A phenylalanine on a short helical stretch is the most distinctive residue of this site, its aromatic ring set among leucines, acidic side chains and a histidine. It belongs to an antitoxin Xre/MbcA/ParS-like toxin-binding domain-containing protein from Deinococcus hopiensis, and the binder is a nanobody of 114 residues. The structures, like the direction of every shift in binding, are computational predictions that no measurement has confirmed.

Target sequence: MRENKDLNPVKLAALLGMSVAELAQAVGSDAAVLQRESATISDLQSKLHPVAMLAHTLTQQLGSPESVRLWLRLPNAELDGLLPITFVLEGHAKDLEPLVRLSAEGVFS

Starting nanobody: QVQLVESGGGLVQVGGSLRLSCVVSGSTINTPYMGWYRQAPGKRREMVADILIRSNIKYAGSVKGRFTISRDNAKKTSYLQMNNVKPEDTGVYYCRLGRRPPYWGQGTQVTVSS

This is the structural model for those sequences.
């Protein structure tokens, strides 16, 4: 489990339809740091973690990378018409969690 | 080009009230984050209040219960209501838009007189 995945920034960015530079912005890191093979330090993993958790939750709820990318880029009424990807890029990925969880609960109700 | 224009600063007596406004103009920047910061002479700029979209609000401990932040996204405006002001509230108040990258206004002076 633990060796399963240090988070891979390039794959994470691709899943979300982001460039590596955009992911670096989103987590407060340099793009060069994200691309180094030896950059598996715990600090980088901690910075990636909120974005990776959001990506995982969205994939589970929406079923495909294409649906995840689309959801992130559509105006969202619960966000006053803002795009969810804007929250990710500004370092607010974890603040989207209630929105995603609410949608899942609505399906069950 | 984004411009942030603060207004509403000035002289206020201890215990009094002021309302600061920050209007965002120019190119469209859609961001969930707006904030107010302040800087007293010789001190670092510090957060006073911020708001994420409409309701995720944080305050500095020194202003909690006295200041209220709000925003009107249709008007692209952030407000800071300052009640029961104290001498330590004196400083230049800056509006902030966005977190990464941040955009700043030029500031508006608030002076609390005894």
């Amino acid at each position: 489990m633990r060796e399963n995945k240090d988070l891979n920034p390039v794959k994470l960015a691709a899943l979300l339809g982001m460039s590596v530079a955009e992911l670096a912005q989103a987590v407060g890191s340099d793009a060069a740091v994200l691309q180094r093979e030896s950059a598996t330090i715990s600090d980088l993993q901690s910075k990636l973690h909120p974005v990776a958790m959001l990506a995982h939750t969205l994939t589970q709820q929406l079923g495909s990378p294409e649906s995840v990318r689309l959801w992130l880029r559509l105006p969202n009424a619960e966000l006053d018409g803002l795009l969810p990807i804007t929250f990710v890029l500004e370092g607010h990925a974890k603040d989207l969690e209630p929105l995603v969880r609410l949608s899942a609960e609505g399906v069950f109700s | 080009q984004v411009q942030l224009v603060e207004s509403g600063g000035g002289l206020v007596q201890v215990g009094g009230s002021l309302r600061l406004s920050c209007v965002v103009s120019g190119s469209t920047i859609n961001t969930p984050y707006m904030g107010w910061y302040r800087q007293a002479p010789g001190k670092r700029r510090e957060m006073v209040a911020d708001i994420l979209i409409r309701s995720n609000i944080k305050y500095a401990g020194s202003v909690k219960g006295r200041f209220t932040i709000s925003r009107d996204n249709a008007k692209k405006t952030s407000y800071l209501q300052m009640n029961n002001v104290k001498p330590e509230d004196t400083g230049v108040y800056y509006c902030r838009l966005g977190r990464r990258p941040p955009y700043w206004g030029q500031g508006t002076q608030v002076t609390v007189s005894s």

Numbering runs sequentially along each chain, with no antibody scheme applied. The phenylalanine is the target's Phe87, and the nanobody reaches it with Pro32 of CDR1 and Leu52 and Ile53 of CDR2. On one side, the nanobody's Arg54 and framework Asn73 meet the target's Asp80. On the other, Arg99 and Arg100 of CDR3 meet the target's Glu90 to His92, with Arg100 also reaching its Gln25 and Ala26. Every change is made in the nanobody, and each mutant is built on and compared with the running best, initially this starting design.

The first mutant combines Leu52Phe and Asn56Arg in CDR2 and is computed to be unfavorable. Leu52 lies against the target's Phe87, His92 and Asp95, while Asn56 only grazes Asp95. Both replacements are bulkier and might crowd this patch, but the mutant has no reliable docked structure, and neither change can be blamed individually.

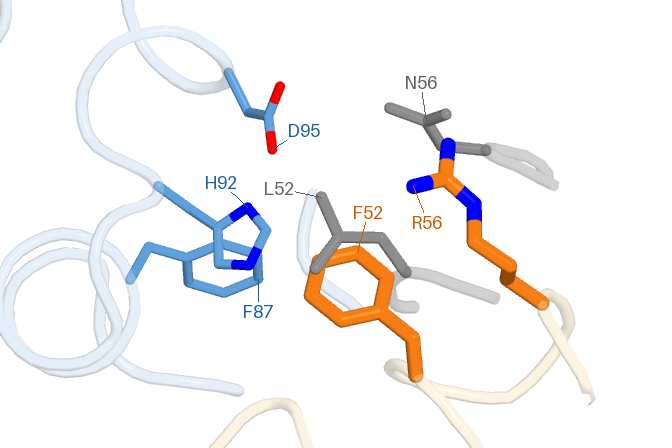
Leu52Phe and Asn56Arg beside the target's Phe87, His92 and Asp95, with old side chains in gray, new ones in orange and target residues in blue. These views use one predicted model apiece and draw its polar contacts as dashes; the text goes by what most predictions agree on, which may be fewer bonds.

Arg54Asn together with Arg100Ile is also computed to be unfavorable. Arg54 forms a salt bridge with the target's Asp80, and Arg100 hydrogen bonds to its Gln25 and Ala26 while resting on Glu90. The pair removes positive charge from two separate parts of an acidic site, and the nanobody can no longer be placed with confidence.

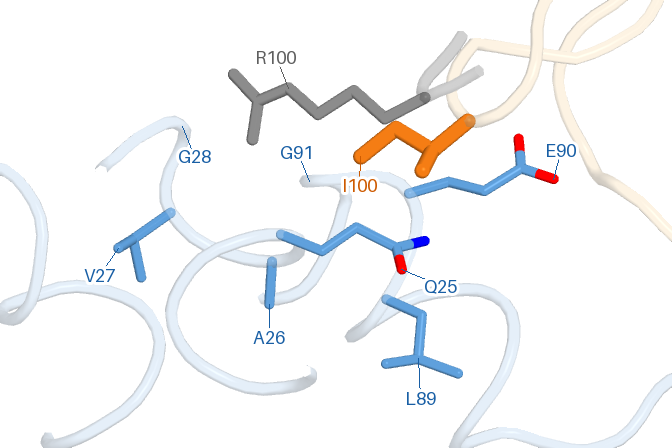
Arg100Ile, laid onto the earlier design's pose, near the target's Gln25 to Gly28 and Leu89 to Gly91.

Leu52Ile on its own is computed to be neutral. Isoleucine keeps the target's Phe87 and His92 but lets go of Asp95. Elsewhere, the nanobody's Pro32 and Ile53 gain packing on the target's Thr86 and Leu82, and Arg54 trades its salt bridge for a hydrogen bond to the Glu78 backbone. Arg99 loses its hydrogen bonds to Glu90 and Gly91. Gains and losses apparently cancel, and the starting design stays.

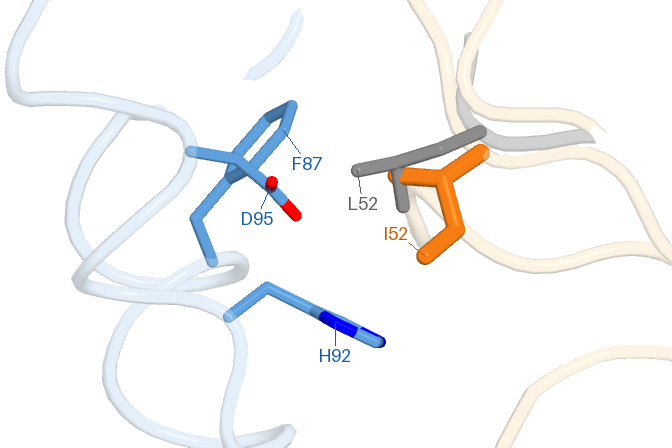
Leu52Ile with the target's Phe87, His92 and Asp95.

With Leu52Thr, the effect is computed to be unfavorable, and no dependable pose emerges. Threonine branches at the same carbon as isoleucine, so branching is unlikely to be the trouble. More probably, a short, polar side chain covers too little of the surface that leucine finds on the target's Phe87 and His92.

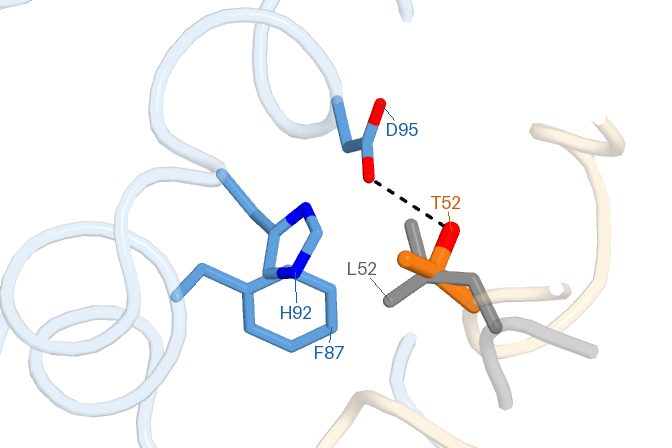
Leu52Thr next to the target's Phe87, His92 and Asp95.

Arg100Ile, now without a partner, is computed to be unfavorable, so Arg54Asn is not needed to explain the earlier result. The arginine bonds to the target's Gln25 through its own main chain and to the Ala26 backbone through its side chain. Isoleucine has no side-chain donor to offer, and the docking becomes uncertain.

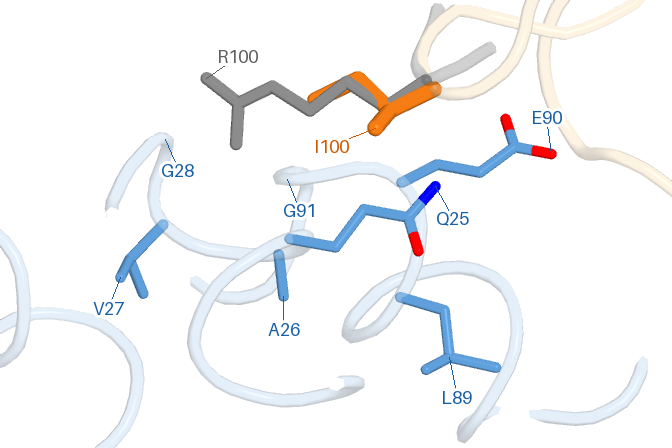
Arg100Ile among the target's Gln25, Ala26, Glu90 and their neighbors.

The conservative change Arg100Lys is likewise computed to be unfavorable. Lysine preserves the charge and much of the length, yet gives no trustworthy complex. I infer that the target's backbone around Ala26 suits the flat guanidinium group, which spreads its hydrogen-bond donors more widely than lysine's single amine can.

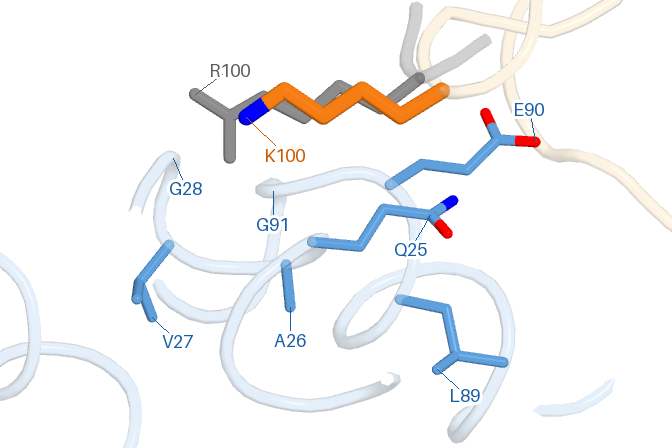
Lysine replacing Arg100 near the target's Gln25, Ala26 and Glu90.

Nearby in CDR3, Gly98Tyr is computed to be unfavorable. The glycine makes only glancing contact with the target's Glu90, but it directly precedes the two arginines. A tyrosine may not fit, or the loop may need glycine's backbone freedom; without a settled pose, these cannot be told apart.

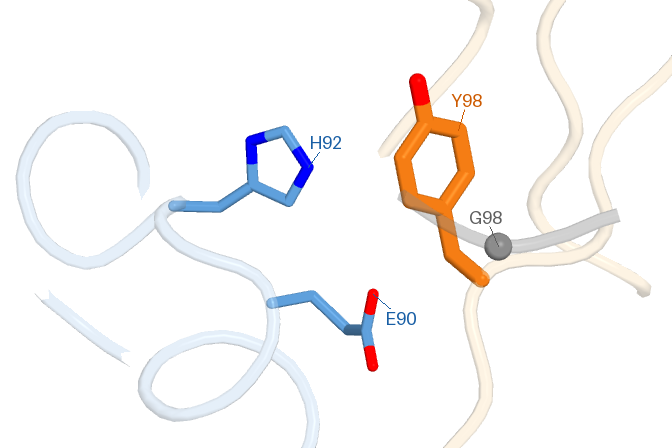
Gly98Tyr with the target's Glu90 and His92.

For Arg99Gly, the change is computed to be unfavorable. Arg99 bonds to the target's Glu90 through its main chain, donates a hydrogen bond to the Gly91 backbone and leans on His92. Glycine could in principle keep the main-chain bond, but no convincing arrangement is found, perhaps because removing the side chain leaves the loop too flexible.

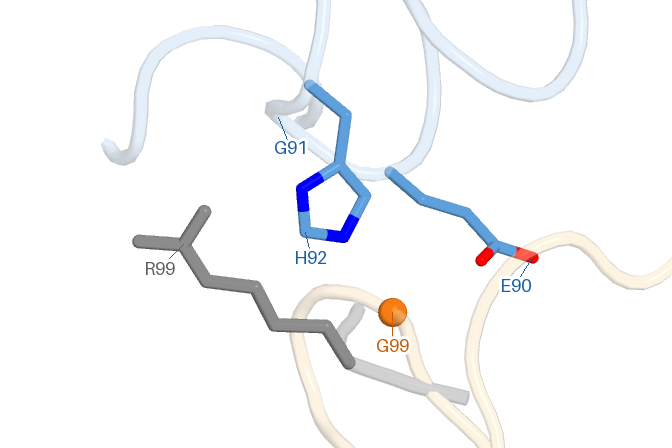
Arg99Gly alongside the target's Glu90, Gly91 and His92.

Arg100Ser is computed to be unfavorable as well, and again the nanobody's position is unresolved. Serine can hydrogen bond, but it is probably too short to reach the target's Ala26 backbone while also covering Glu90. Hydrophobic, charged and small polar replacements have now all fallen short of arginine.

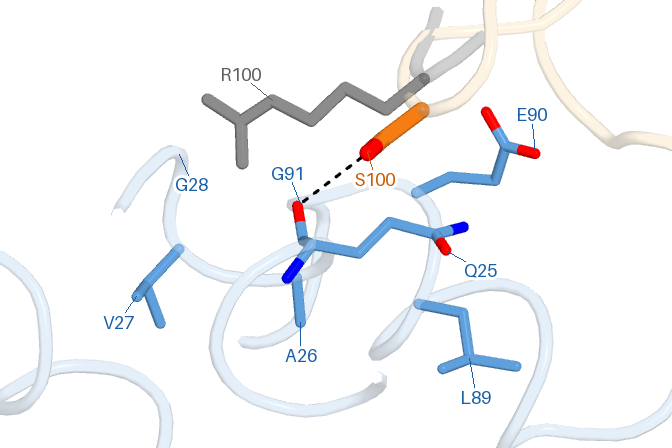
Arg100Ser facing the target's Gln25 to Gly28 and Leu89 to Gly91.

Pairing Leu52Arg with Ile53Leu is computed to be neutral. Arg52 gives up the target's Phe87, stays against His92 and adds a salt bridge to Asp95, while Leu53 covers Leu79 and Phe87 just as isoleucine does. The long arm and charge of arginine may compensate for the lost hydrophobic contact, which would explain why this polar residue is tolerated where threonine is not. Neither change is kept.

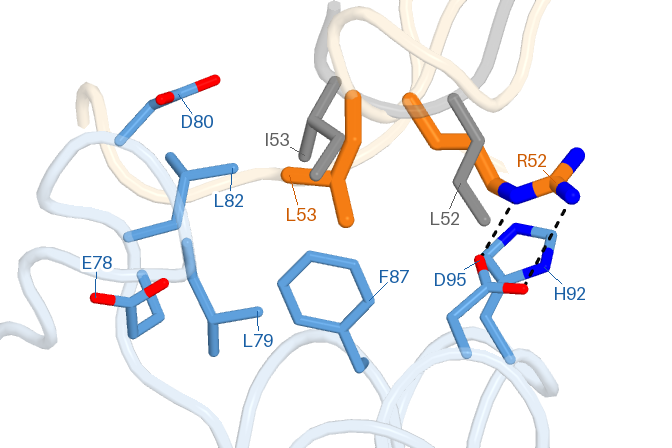
Leu52Arg and Ile53Leu with target residues including Leu79, Phe87, His92 and Asp95.

In CDR1, Tyr33His is computed to make no real difference. Tyrosine sits against the target's His92, whereas the smaller histidine only brushes His92 and Glu90. Meanwhile the nanobody's Asn30 gains a main-chain hydrogen bond to the target's Thr86, and Pro32 shifts from Leu82 to Thr86. The tyrosine's contact seems replaceable, and the starting design remains the running best.

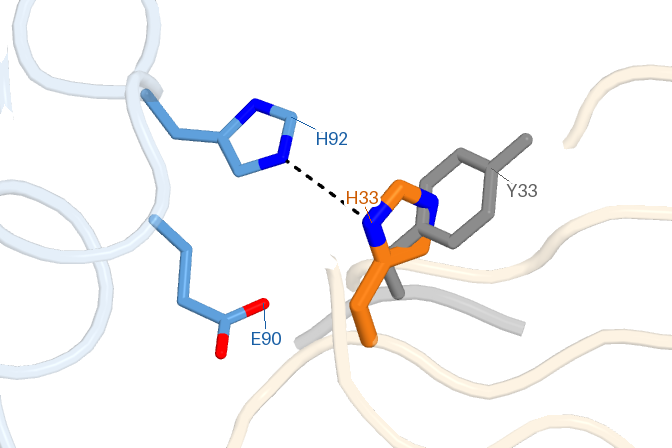
Tyr33His beside the target's Glu90 and His92.

Pro101Arg, in CDR3, is computed to be favorable. Proline has no persistent contact with the target, but arginine reaches Gln25 and lies against it. The neighboring Arg100 gains a hydrogen bond to the target's Gln25 backbone, a main-chain bond to Glu90 and packing on Gly28, although Thr31 loses its bond to Glu90. Removing the proline ring may let the loop settle more closely while the long side chain adds surface. This mutant becomes the running best.

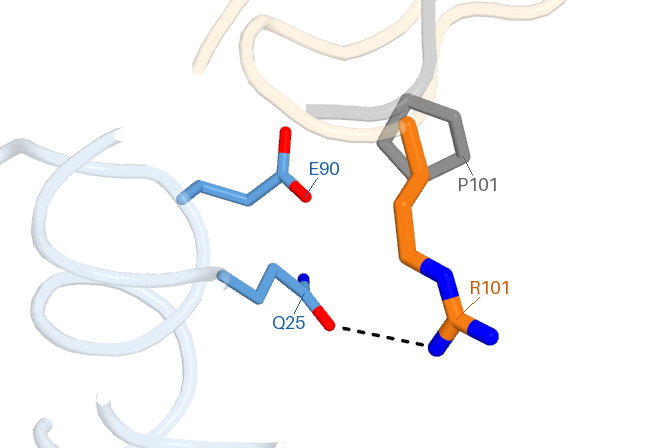
Pro101Arg with the target's Gln25 and Glu90.

On that background, Asn30Leu is computed to be favorable and is carried forward. Both side chains rest on the target's Leu82, but leucine is plausibly a better partner for it than an amide, which must shed water to pack there. CDR1 also rearranges: Thr31 and Pro32 settle on the target's Glu90, and Pro32 exchanges Leu82 for Thr86. Tyr33 leaves His92 and Asn73 loses its bond to Asp80, apparently at an acceptable cost.

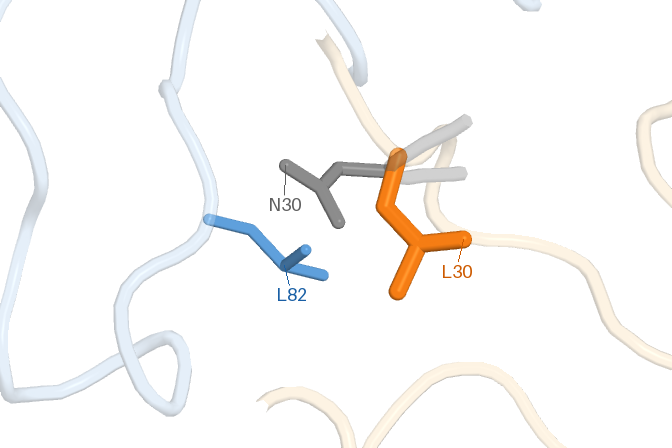
Asn30Leu against the target's Leu82.

Arg99Met is computed to be neutral and is not retained. Methionine preserves the main-chain hydrogen bond to the target's Glu90 but drops the contacts with Gly91 and His92. Set beside the glycine mutant, this suggests that position 99 needs a substantial side chain to support its backbone more than it needs a positive charge.

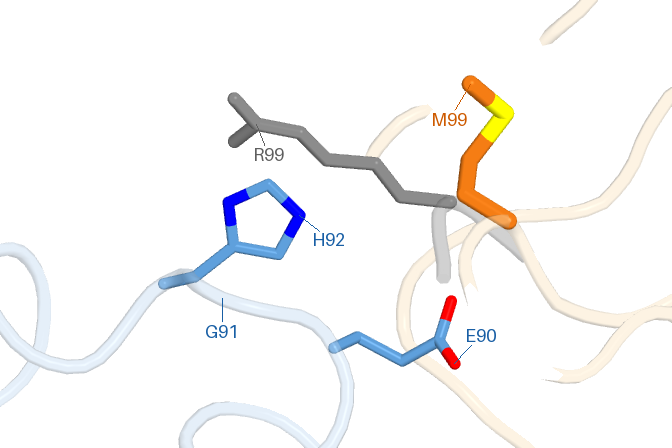
Arg99Met near the target's Glu90, Gly91 and His92.

Arg101Asn is computed to be strongly unfavorable. The shorter asparagine scarcely reaches the target's Gln25, and the effect spreads: the nanobody's Arg99 loses Gly91 and His92, and Leu52 loses Asp95, though Asn73 regains its bond to Asp80. The earlier gain therefore seems to depend on arginine's reach or charge, beyond the mere removal of proline.

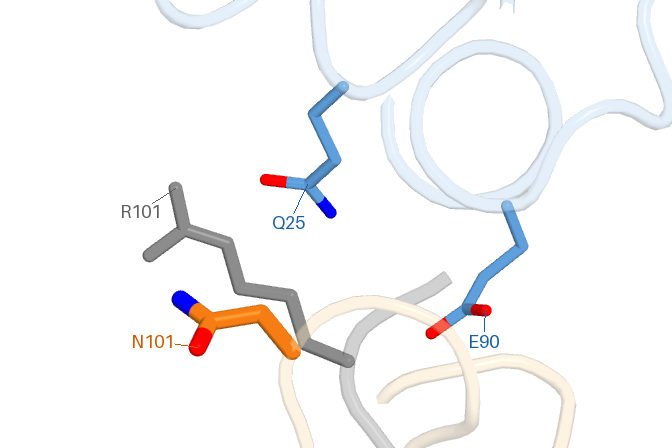
Arg101Asn with the target's Gln25 and Glu90.

The combination of Leu30Met and Arg100Tyr is computed to be strongly unfavorable, with no credible docking. Leu30 covers the target's Leu82, while Arg100 by now bonds to the Gln25 and Ala26 backbone and touches Gly28, Glu90 and Gly91. The earlier mutants make loss of this arginine the likelier cause, but the methionine is never tested separately.

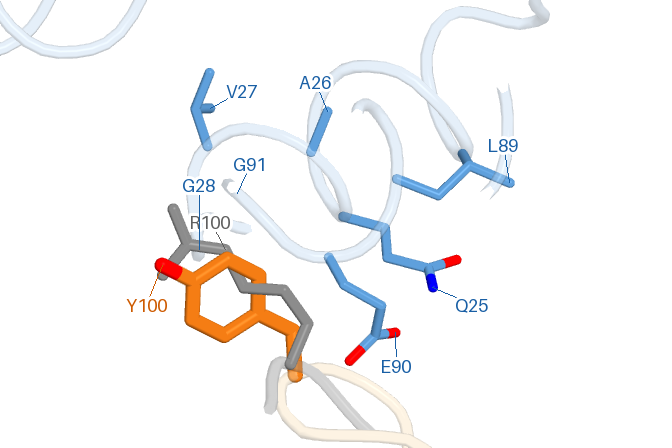
Arg100Tyr near the target's Gln25 to Gly28 and Leu89 to Gly91.

Leu52Ile with Ile53Thr is computed to be favorable, and both enter the running best. Position 52 still meets the target's Phe87, His92 and Asp95, and position 53 still meets Phe87, so the contacts do not explain the gain. Leu52Ile alone was neutral, but on an earlier background, which leaves the credit with the pair.

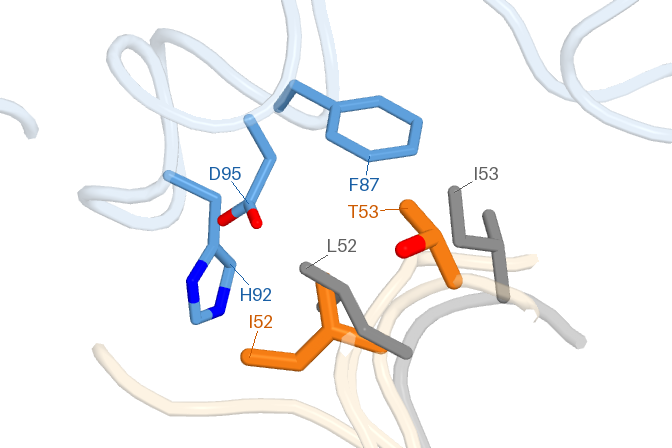
Leu52Ile and Ile53Thr beside the target's Phe87, His92 and Asp95.

Further along CDR2, Lys58Asn is computed to be favorable and is also kept. Neither lysine nor asparagine touches the target consistently. An indirect effect on loop shape or overall charge is possible, but the interface offers no explanation.

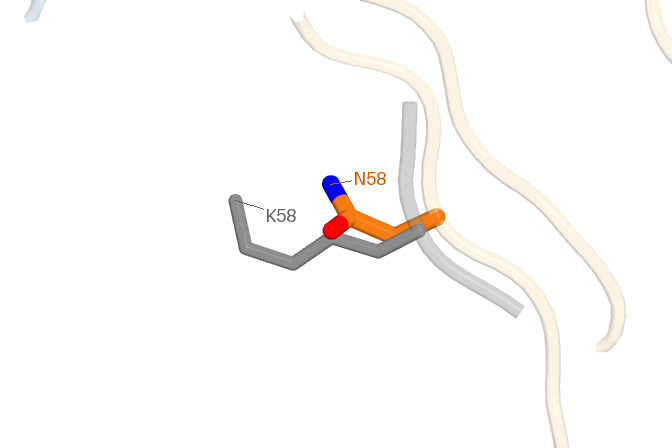
Lys58Asn, with no target residue close enough to be drawn.

Ile29Thr together with Thr53Tyr is computed to be strongly unfavorable. Thr29 stays on the target's Leu83, as isoleucine does. Tyr53 keeps Phe87 and leaves Asp95, reaching instead to Leu79 and hydrogen bonding to the Glu78 backbone. Elsewhere, the nanobody's Pro32 loses Glu90, Arg54 no longer packs on Asp80, and Asn73 moves from Leu82 to Asp80. The large ring may displace its neighbors, or threonine may suit Leu83 poorly; the pair cannot separate these.

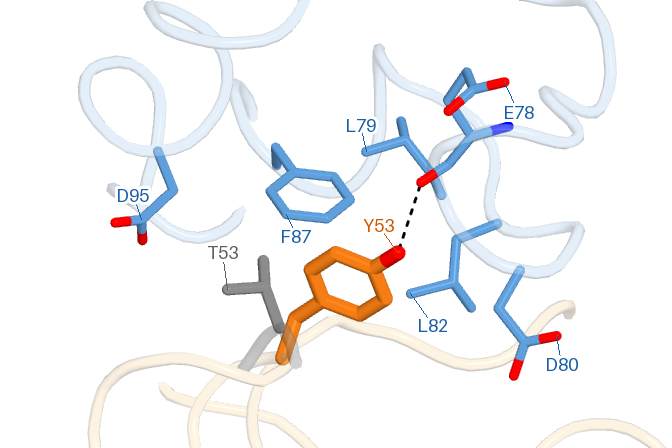
Thr53Tyr with the target's Glu78, Leu79, Asp80, Leu82, Phe87 and Asp95.

The best design overall thus carries Asn30Leu, Leu52Ile, Ile53Thr, Lys58Asn and Pro101Arg. Together they are computed to be strongly favorable relative to the start, and the interface is predicted with confidence.

Final nanobody: QVQLVESGGGLVQVGGSLRLSCVVSGSTILTPYMGWYRQAPGKRREMVADIITRSNINYAGSVKGRFTISRDNAKKTSYLQMNNVKPEDTGVYYCRLGRRRPYWGQGTQVTVSS

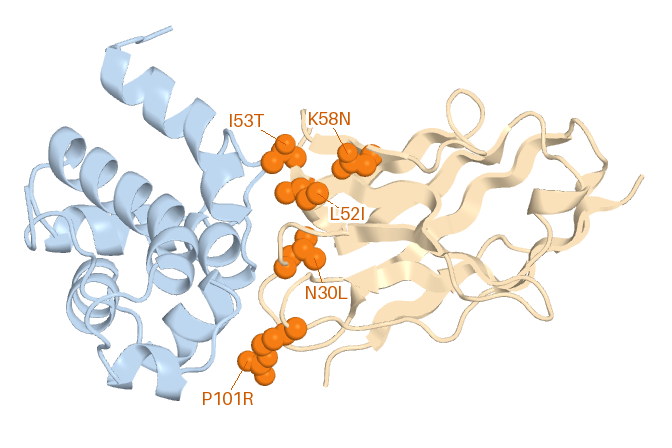
The whole final complex, with the target in pale blue, the nanobody in pale orange and the side chains that differ from the start as orange spheres.

For this target, the predictions favor a binder that grips with CDR3 and covers the hydrophobic patch with side chains of moderate size. They favor arginine at position 100 to bond to the target's Gln25 and Ala26 backbone, and arginine at 101 to lie on Gln25. Position 99 does best with a long side chain, charged or not, whose backbone bonds to Glu90. Leucine at 30 suits the target's Leu82, and isoleucine at 52 with threonine at 53 suits the surface of Phe87, His92 and Asp95. Asparagine at 58 is favored for unclear reasons. The nanobody's Pro32 on Phe87, Arg54 paired with Asp80 and Asn56 bonded to Asp95 also belong to the modelled interface, though none is tested alone.

The predictions argue against replacing Arg100, even with lysine, and against tyrosine at 98, glycine at 99, asparagine at 101 or threonine at 52. Aromatic rings at 52 or 53 also call for caution, although each fares poorly only in the company of a second change.